Researcher: The target is a CENP-V/GFA domain-containing protein from Hyphomicrobiales: MLRGSCHCGAVKFEFRENPEWLTECNCSACRRYGTIWAHGSPRNVTIEKAPDATFTYVWGDKMIAFHTCKTCGNTTHWSDLDEDYDRMAVNTRLVPFEDVKDIPIRHLDGADTGQFLD

The starting design is an 80-residue minibinder: GVEERERALLALSAKERFRALVKFAADIKARYKGLMSEADWREYRVLESSLGALAQHDFSENASRSLFRQLSGVVERALQ

Co-folded model of the target and the binder:
């Protein structure tokens, strides 16, 4: 289980899965956000925030929304816009380093091939 | 066959190709998880993770073709 928060504390999450790896995607959005994702089911994730604590960014195929804290600017998670898919991700940059340091990071070529490079 | 299914997939828009592949992956898990070797199950989980991460941007024909072929290979091996 991983717990994290944005820098100001307005957005907190509890990720109740044990990921075998974390994902760093090189697509144009993810590389600019600098995020390292843990992907999981929304049923296993609690996001604790005021309803308007984040703003969203939607692009490309418009299948998900990235959430960013309005106060401190940290990107915290993404959620599925269509609600047809049981998927979401939390930004593990926001988890204390000692809690994620031993989880391998795999590098996804989201910009082109859709394949992990390693 | 598999070649016909691939052609049908690639005729879809990027968003519909993504949705079709997510459904295909879900069907594979539901029907074939118990028939997969440990290695095939690990491969399946990597492919499922790639699909989830790719929801973040435009979904290319190359990624669609590659994921479809790899998922199809998992099924073929599970049925042997």
């Amino acid at each position: 289980m991983l717990r994290g928060s944005c820098h100001c504390g307005a957005v907190k999450f509890e990720f109740r899965e044990n990921p075998e790896w974390l994902t760093e995607c090189n697509c144009s959005a993810c590389r600019r956000y600098g995020t390292i994702w843990a992907h999981g089911s929304p049923r296993n994730v609690t996001i604790e925030k005021a309803p308007d604590a984040t703003f969203t960014y939607v692009w490309g195929d418009k299948m998900i929304a990235f959430h960013t804290c309005k106060t401190c600017g940290n990107t915290t998670h993404w959620s599925d816009l269509d609600e047809d898919y049981d998927r979401m991700a939390v930004n593990t940059r926001l988890v204390p380093f000692e809690d994620v340091k031993d989880i391998p990071i795999r590098h996804l070529d989201g910009a082109d091939t859709g394949q992990f490079l390693d | 066959g598999v070649e016909e299914r691939e052609r049908a997939l690639l005729a879809l828009s990027a968003k519909e190709r993504f949705r079709a592949l997510v459904k295909f992956a879900a069907d594979i898990k539901a029907r074939y998880k118990g028939l997969m070797s440990e290695a095939d199950w690990r491969e399946y989980r990597v492919l499922e993770s790639s699909l989830g991460a790719l929801a973040q941007h435009d979904f290319s024909e190359n990624a669609s073709r590659s994921l479809f072929r790899q998922l199809s290979g998992v099924v073929e091996r599970a049925l042997q």

Where do they meet?

Modeller: All structures and binding effects here are computed, with nothing measured experimentally. The binder's second helix lies against target Met63 and Tyr85, and its third meets target Glu20, Trp21, His39 and Phe116. The following binder loop runs past target Cys27, Cys30 and the stretch from Trp59 to Phe66, while the fourth helix reaches target Gln115.

Researcher: What does binder alanine 63 to glutamine do?

Modeller: It is predicted to be neutral. In the fourth helix, alanine only grazes the target. Glutamine rests against target Thr113 and Gly114 and hydrogen-bonds to the Gly110 and Asp112 backbones, but binder Ser60 loses its own bond to Asp112, possibly offsetting the gain.

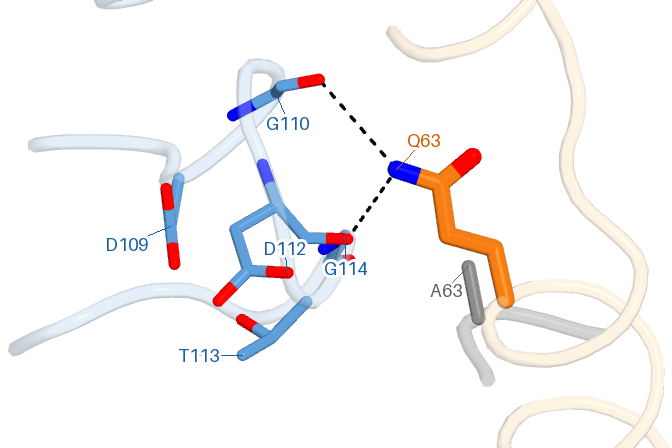
Alanine 63 (gray) to glutamine (orange), with target residues including Gly110, Asp112, Thr113 and Gly114 in blue. These views use one predicted model apiece and draw its polar contacts as dashes; a bond that most other predictions lack is treated as absent in the text.

Researcher: And arginine 42 to lysine, in the binder's third helix?

Modeller: The mutant ranks about the same. Arginine's salt bridge to target Glu20 disappears and lysine finds no lasting partner, so that bridge appears dispensable.

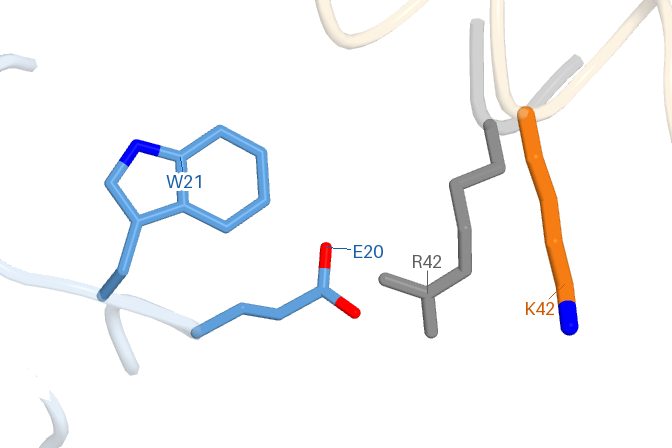
Arginine 42 to lysine, with target Glu20 and Trp21.

Researcher: Valine 46 to isoleucine, in the same helix?

Modeller: Predicted binding is essentially unchanged. Both hydrophobic side chains touch target Phe116, and isoleucine trades target Trp21 for Arg106.

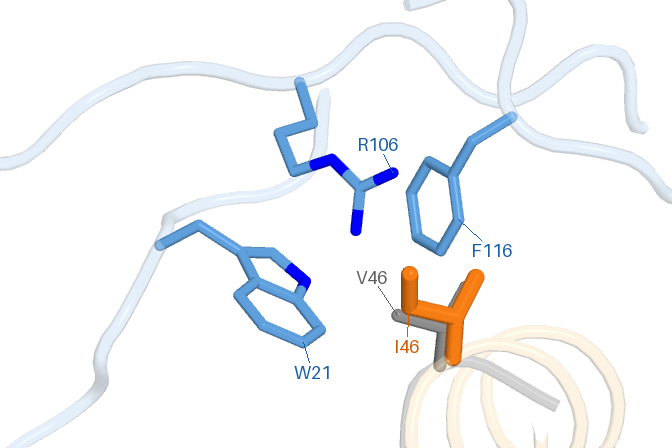
Valine 46 to isoleucine, with target Trp21, Arg106 and Phe116.

Researcher: Further along that helix, alanine 53 to leucine?

Modeller: This replacement is predicted to be neutral. Alanine touches target His39, and leucine also reaches Trp37 and Trp78. Nearby binder residues pick up target Tyr85 and Met63, while binder Asp58 leaves target Gly60. The contacts don't explain the lack of benefit.

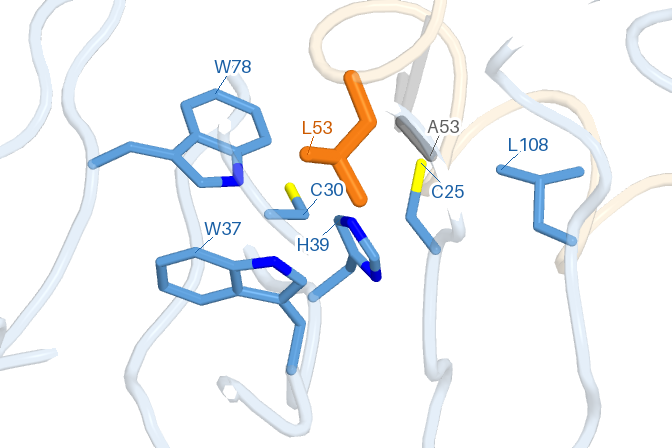
Alanine 53 to leucine, with target Trp37, His39 and Trp78.

Researcher: What about alanine 14 to serine, in the binder's second helix?

Modeller: It ranks level with the start. A glancing contact with target Asp61 becomes a hydrogen bond, which may merely replace one with water.

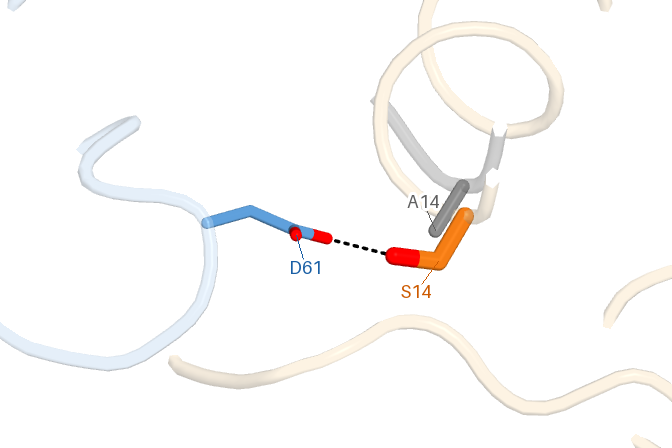
Alanine 14 to serine, with target Asp61.

Researcher: Leucine 54 to threonine, in the binder's loop?

Modeller: Predicted binding holds steady. The smaller threonine keeps leucine's contact with target Gly114 but gives up Gly110, while binder Ala63 settles against target Thr113.

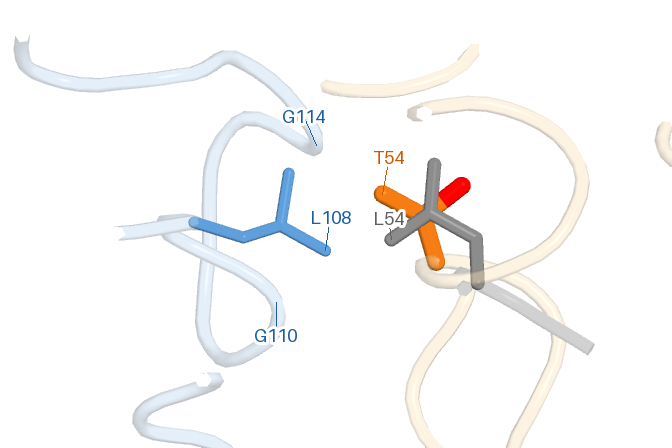
Leucine 54 to threonine, with target Leu108, Gly110 and Gly114.

Researcher: Arginine 45 to lysine, in the binder's third helix?

Modeller: The predicted effect is neutral. Either positive side chain forms the salt bridge with target Glu20.

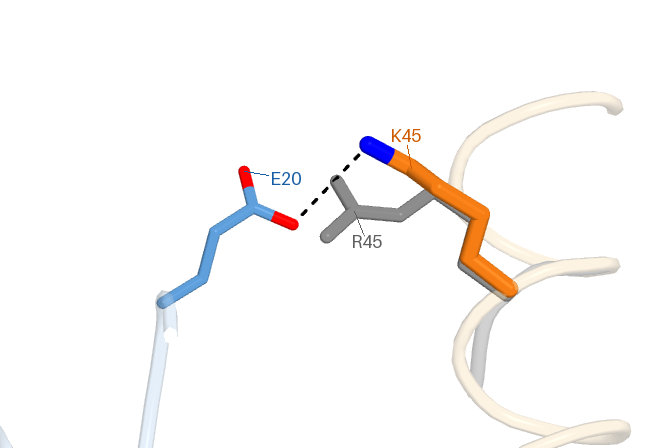
Arginine 45 to lysine, with target Glu20.

Researcher: Serine 60 to asparagine, in the binder's loop?

Modeller: The ranking hardly moves. Asparagine preserves serine's hydrogen bond to the target Asp112 backbone, and an added salt bridge between binder Arg19 and target Asp80 brings no evident advantage.

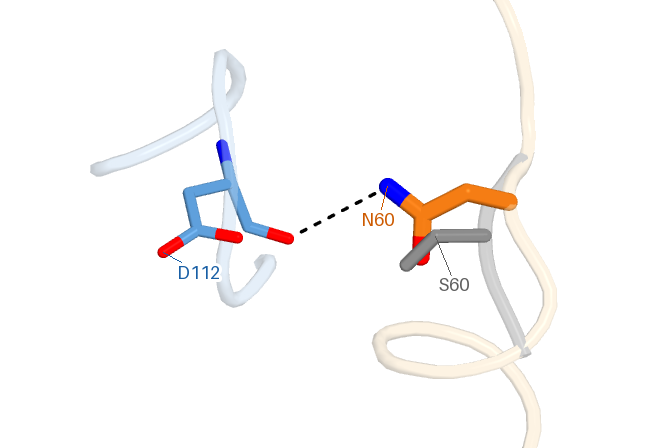
Serine 60 to asparagine, with target Asp112.

Researcher: How does binder serine 49 to methionine fare?

Modeller: It is predicted to be neutral. From the third helix, serine skims target Trp21, Thr23, Arg87 and Phe116. Methionine sits against Trp21, a reasonable nonpolar pairing that apparently adds little.

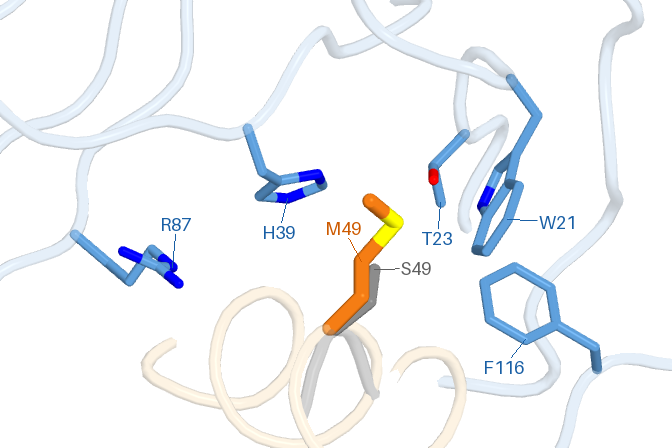
Serine 49 to methionine, with target Trp21, Thr23, Arg87 and Phe116.

Researcher: Aspartate 58 to tyrosine, in the binder's loop?

Modeller: Predicted binding stays about the same. Aspartate touches target Gly60 and lies near the similarly negative Asp61. Tyrosine removes that charge but only brushes target Trp59, Asp61 and Gly110, so relieved repulsion and lost packing may cancel.

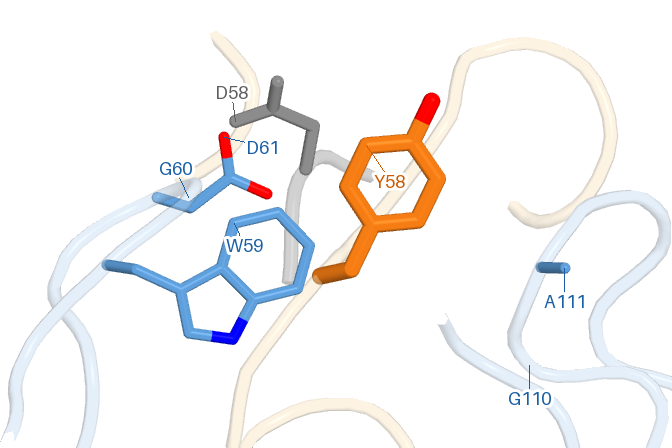
Aspartate 58 to tyrosine, with target Trp59, Gly60, Asp61 and Gly110.

Researcher: Binder alanine 53 to tryptophan?

Modeller: This is predicted to impair binding, so the starting design remains the current lead. Alanine fits against target His39, whereas tryptophan cannot be placed reliably. Since leucine is tolerated, the bulkier ring may exceed the available room.

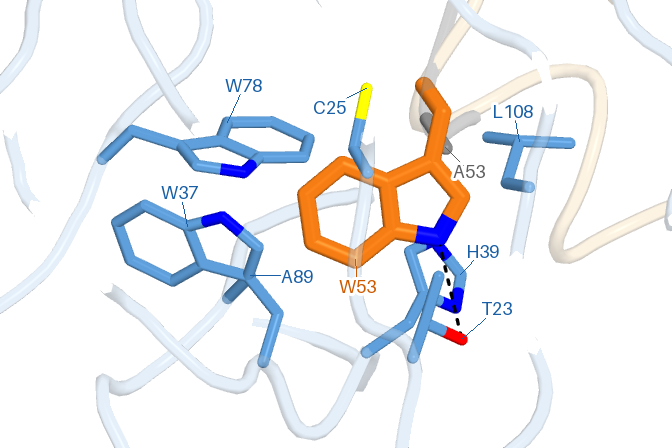
Alanine 53 to tryptophan, with target Trp37, His39 and Trp78.

Researcher: Glutamine 56 to arginine, in the binder's loop?

Modeller: Predicted binding is far stronger, and this mutant becomes the current lead. Glutamine lies among target Cys30, Ile64, Phe66 and Trp78, with a backbone hydrogen bond to Trp59. Arginine instead lies along target Met63 and Tyr85 and forms a salt bridge with Asp80. Its long stem and positive tip plausibly suit this nonpolar surface beside an acid.

Its neighbours adjust too. Binder Ala53 gains a backbone hydrogen bond to target His39. Binder His57 gains contact with target Ala29 and a backbone-to-backbone bond with Asp61, losing its bond to Gly110, and binder Asp58 leaves target Gly60.

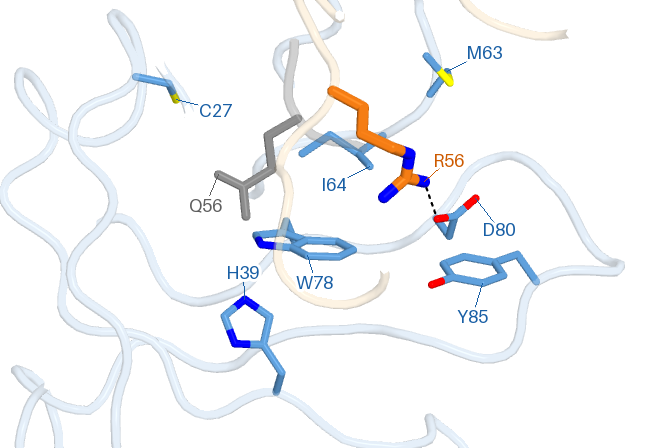
Glutamine 56 to arginine, with target Met63, Ile64, Trp78, Asp80 and Tyr85.

Researcher: Beside it, binder histidine 57 to aspartate?

Modeller: That ranks far worse than the current lead. Histidine touches target Cys27, Ala29 and Trp59. Aspartate sits against target Trp59, Gly60 and Asp61 without the backbone bond, and the two acids probably repel. Binder Ala53 loses its bond to target His39, and binder Ala14 and Arg56 lose target Asp61 and Met63, respectively. New contacts with target Tyr85 and Arg87 evidently don't compensate.

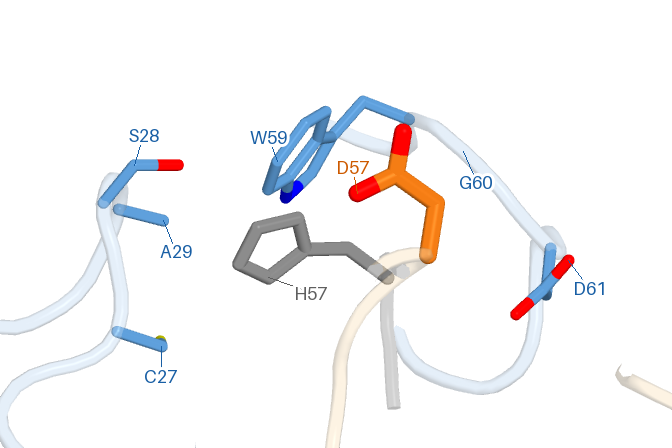
Histidine 57 to aspartate, with target Cys27, Ala29, Trp59, Gly60 and Asp61.

Researcher: Binder alanine 63 to isoleucine?

Modeller: It is predicted to improve binding and joins Arg56 in the current lead. Alanine here touches target Thr113 and shares a backbone hydrogen bond with Asp112. Isoleucine covers target Thr113 and Gly114, perhaps fitting its branched, nonpolar side chain more snugly against that loop. Binder Asn62 takes over from Ser60 in bonding to the target Asp112 backbone, binder Ala55 gains target Phe66, and binder Leu67 leaves target Gly114.

Glutamine reaches those same two residues without predicted benefit, but that mutant lacks Arg56, so either side-chain chemistry or background could account for the difference.

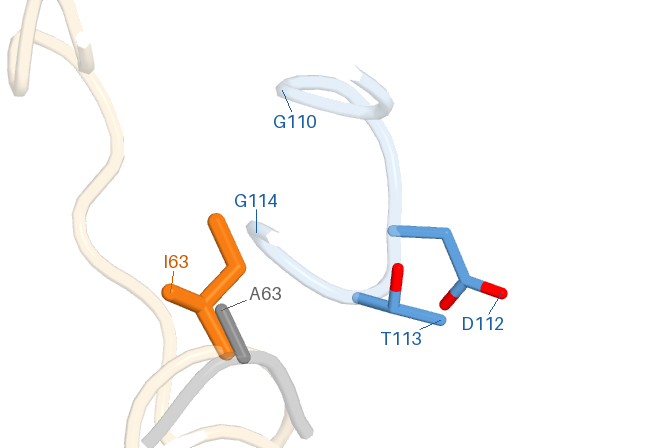
Alanine 63 to isoleucine, with target Asp112, Thr113 and Gly114.

Researcher: And binder histidine 57 to valine?

Modeller: It is predicted to be neutral, so histidine stays. Valine exchanges target Cys27 and Ala29 for Phe66 but retains the Trp59 contact and the backbone bond with Asp61. Taken with aspartate, this suggests that keeping that bond and avoiding negative charge matter more than the ring.

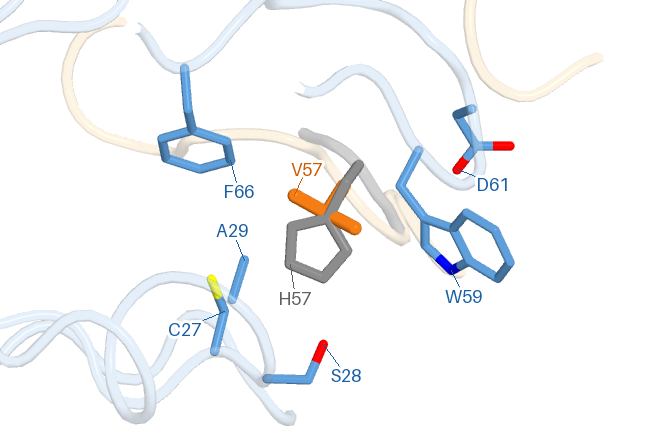
Histidine 57 to valine, with target Cys27, Ala29, Trp59, Asp61 and Phe66.

Researcher: Binder arginine 56 to histidine?

Modeller: Predicted binding is far weaker. The target Asp80 salt bridge and the Met63 and Tyr85 contacts vanish. Histidine, shorter and mostly uncharged, sits by target Cys25, Cys30, Ile64 and Phe66, much like glutamine. Binder Ala53 also loses its bond to target His39, and binder Ala55 loses target Phe66. Arginine's reach and charge both seem important.

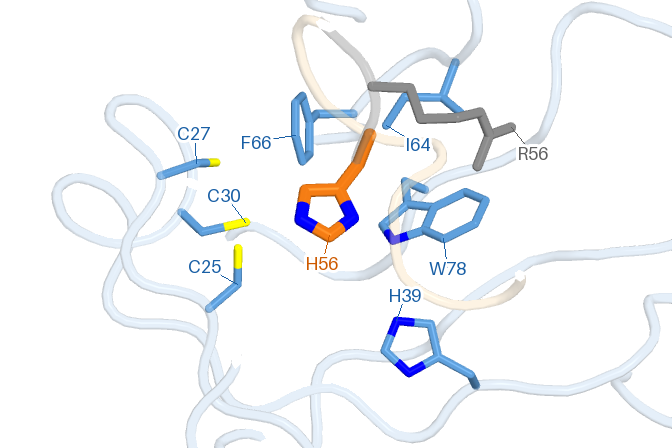
Arginine 56 to histidine, with target Cys25, Cys30, Ile64 and Phe66.

Researcher: Alanine 55 to aspartate, in the binder's loop?

Modeller: The replacement is predicted to be deleterious. Alanine touches target Phe66, while aspartate lies against both Ile64 and Phe66, where shedding water from its charge is probably costly. Binder Val46 also loses contact with target Arg106.

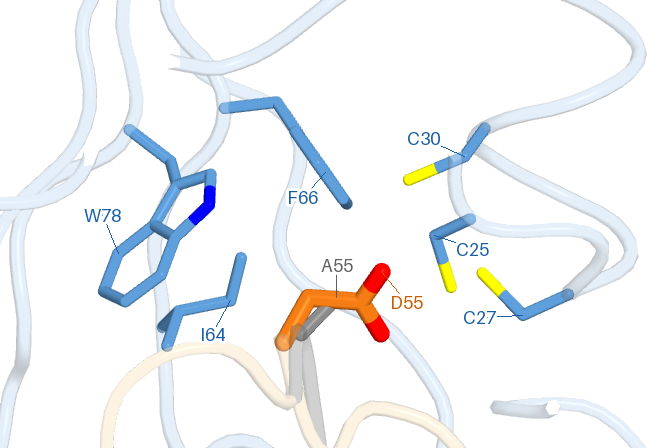
Alanine 55 to aspartate, with target Ile64 and Phe66.

Researcher: Which design ranks best overall?

Modeller: The one carrying glutamine 56 to arginine and alanine 63 to isoleucine. It ranks far better than the start, and its interface is predicted with confidence.

Its sequence is: GVEERERALLALSAKERFRALVKFAADIKARYKGLMSEADWREYRVLESSLGALARHDFSENISRSLFRQLSGVVERALQ

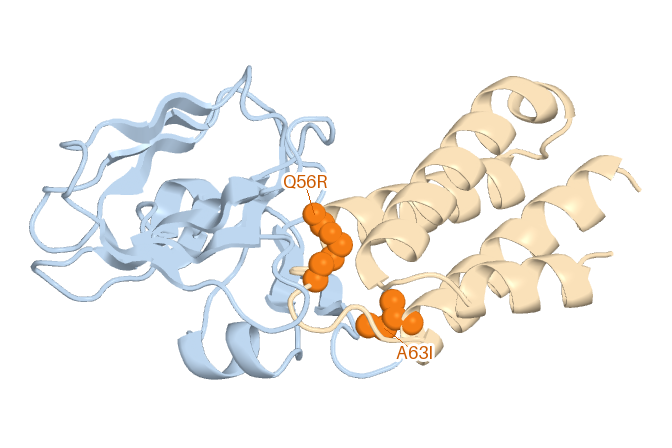
The whole final complex, with the target pale blue, the binder pale orange, and binder Arg56 and Ile63 as orange spheres.

Researcher: What does this target want from a binder?

Modeller: Above all, the predictions favor arginine at binder position 56, reaching target Asp80 alongside Met63 and Tyr85. With it, they favor isoleucine at 63 against target Thr113 and Gly114. Binder position 57 suits an uncharged residue, histidine or valine, that preserves the backbone bond to target Asp61. Alanine suits 55, beside target Phe66, and alanine or leucine suits 53, against target His39.

Around these, binder Lys15, Phe18 and Val22 cover the target Met63 and Tyr85 patch, though no mutant tests them. The predictions disfavor aspartate at binder positions 55 and 57, tryptophan at 53, and glutamine or histidine at 56. Extra contacts alone, as with binder Ser14 or Met49, bring no predicted gain.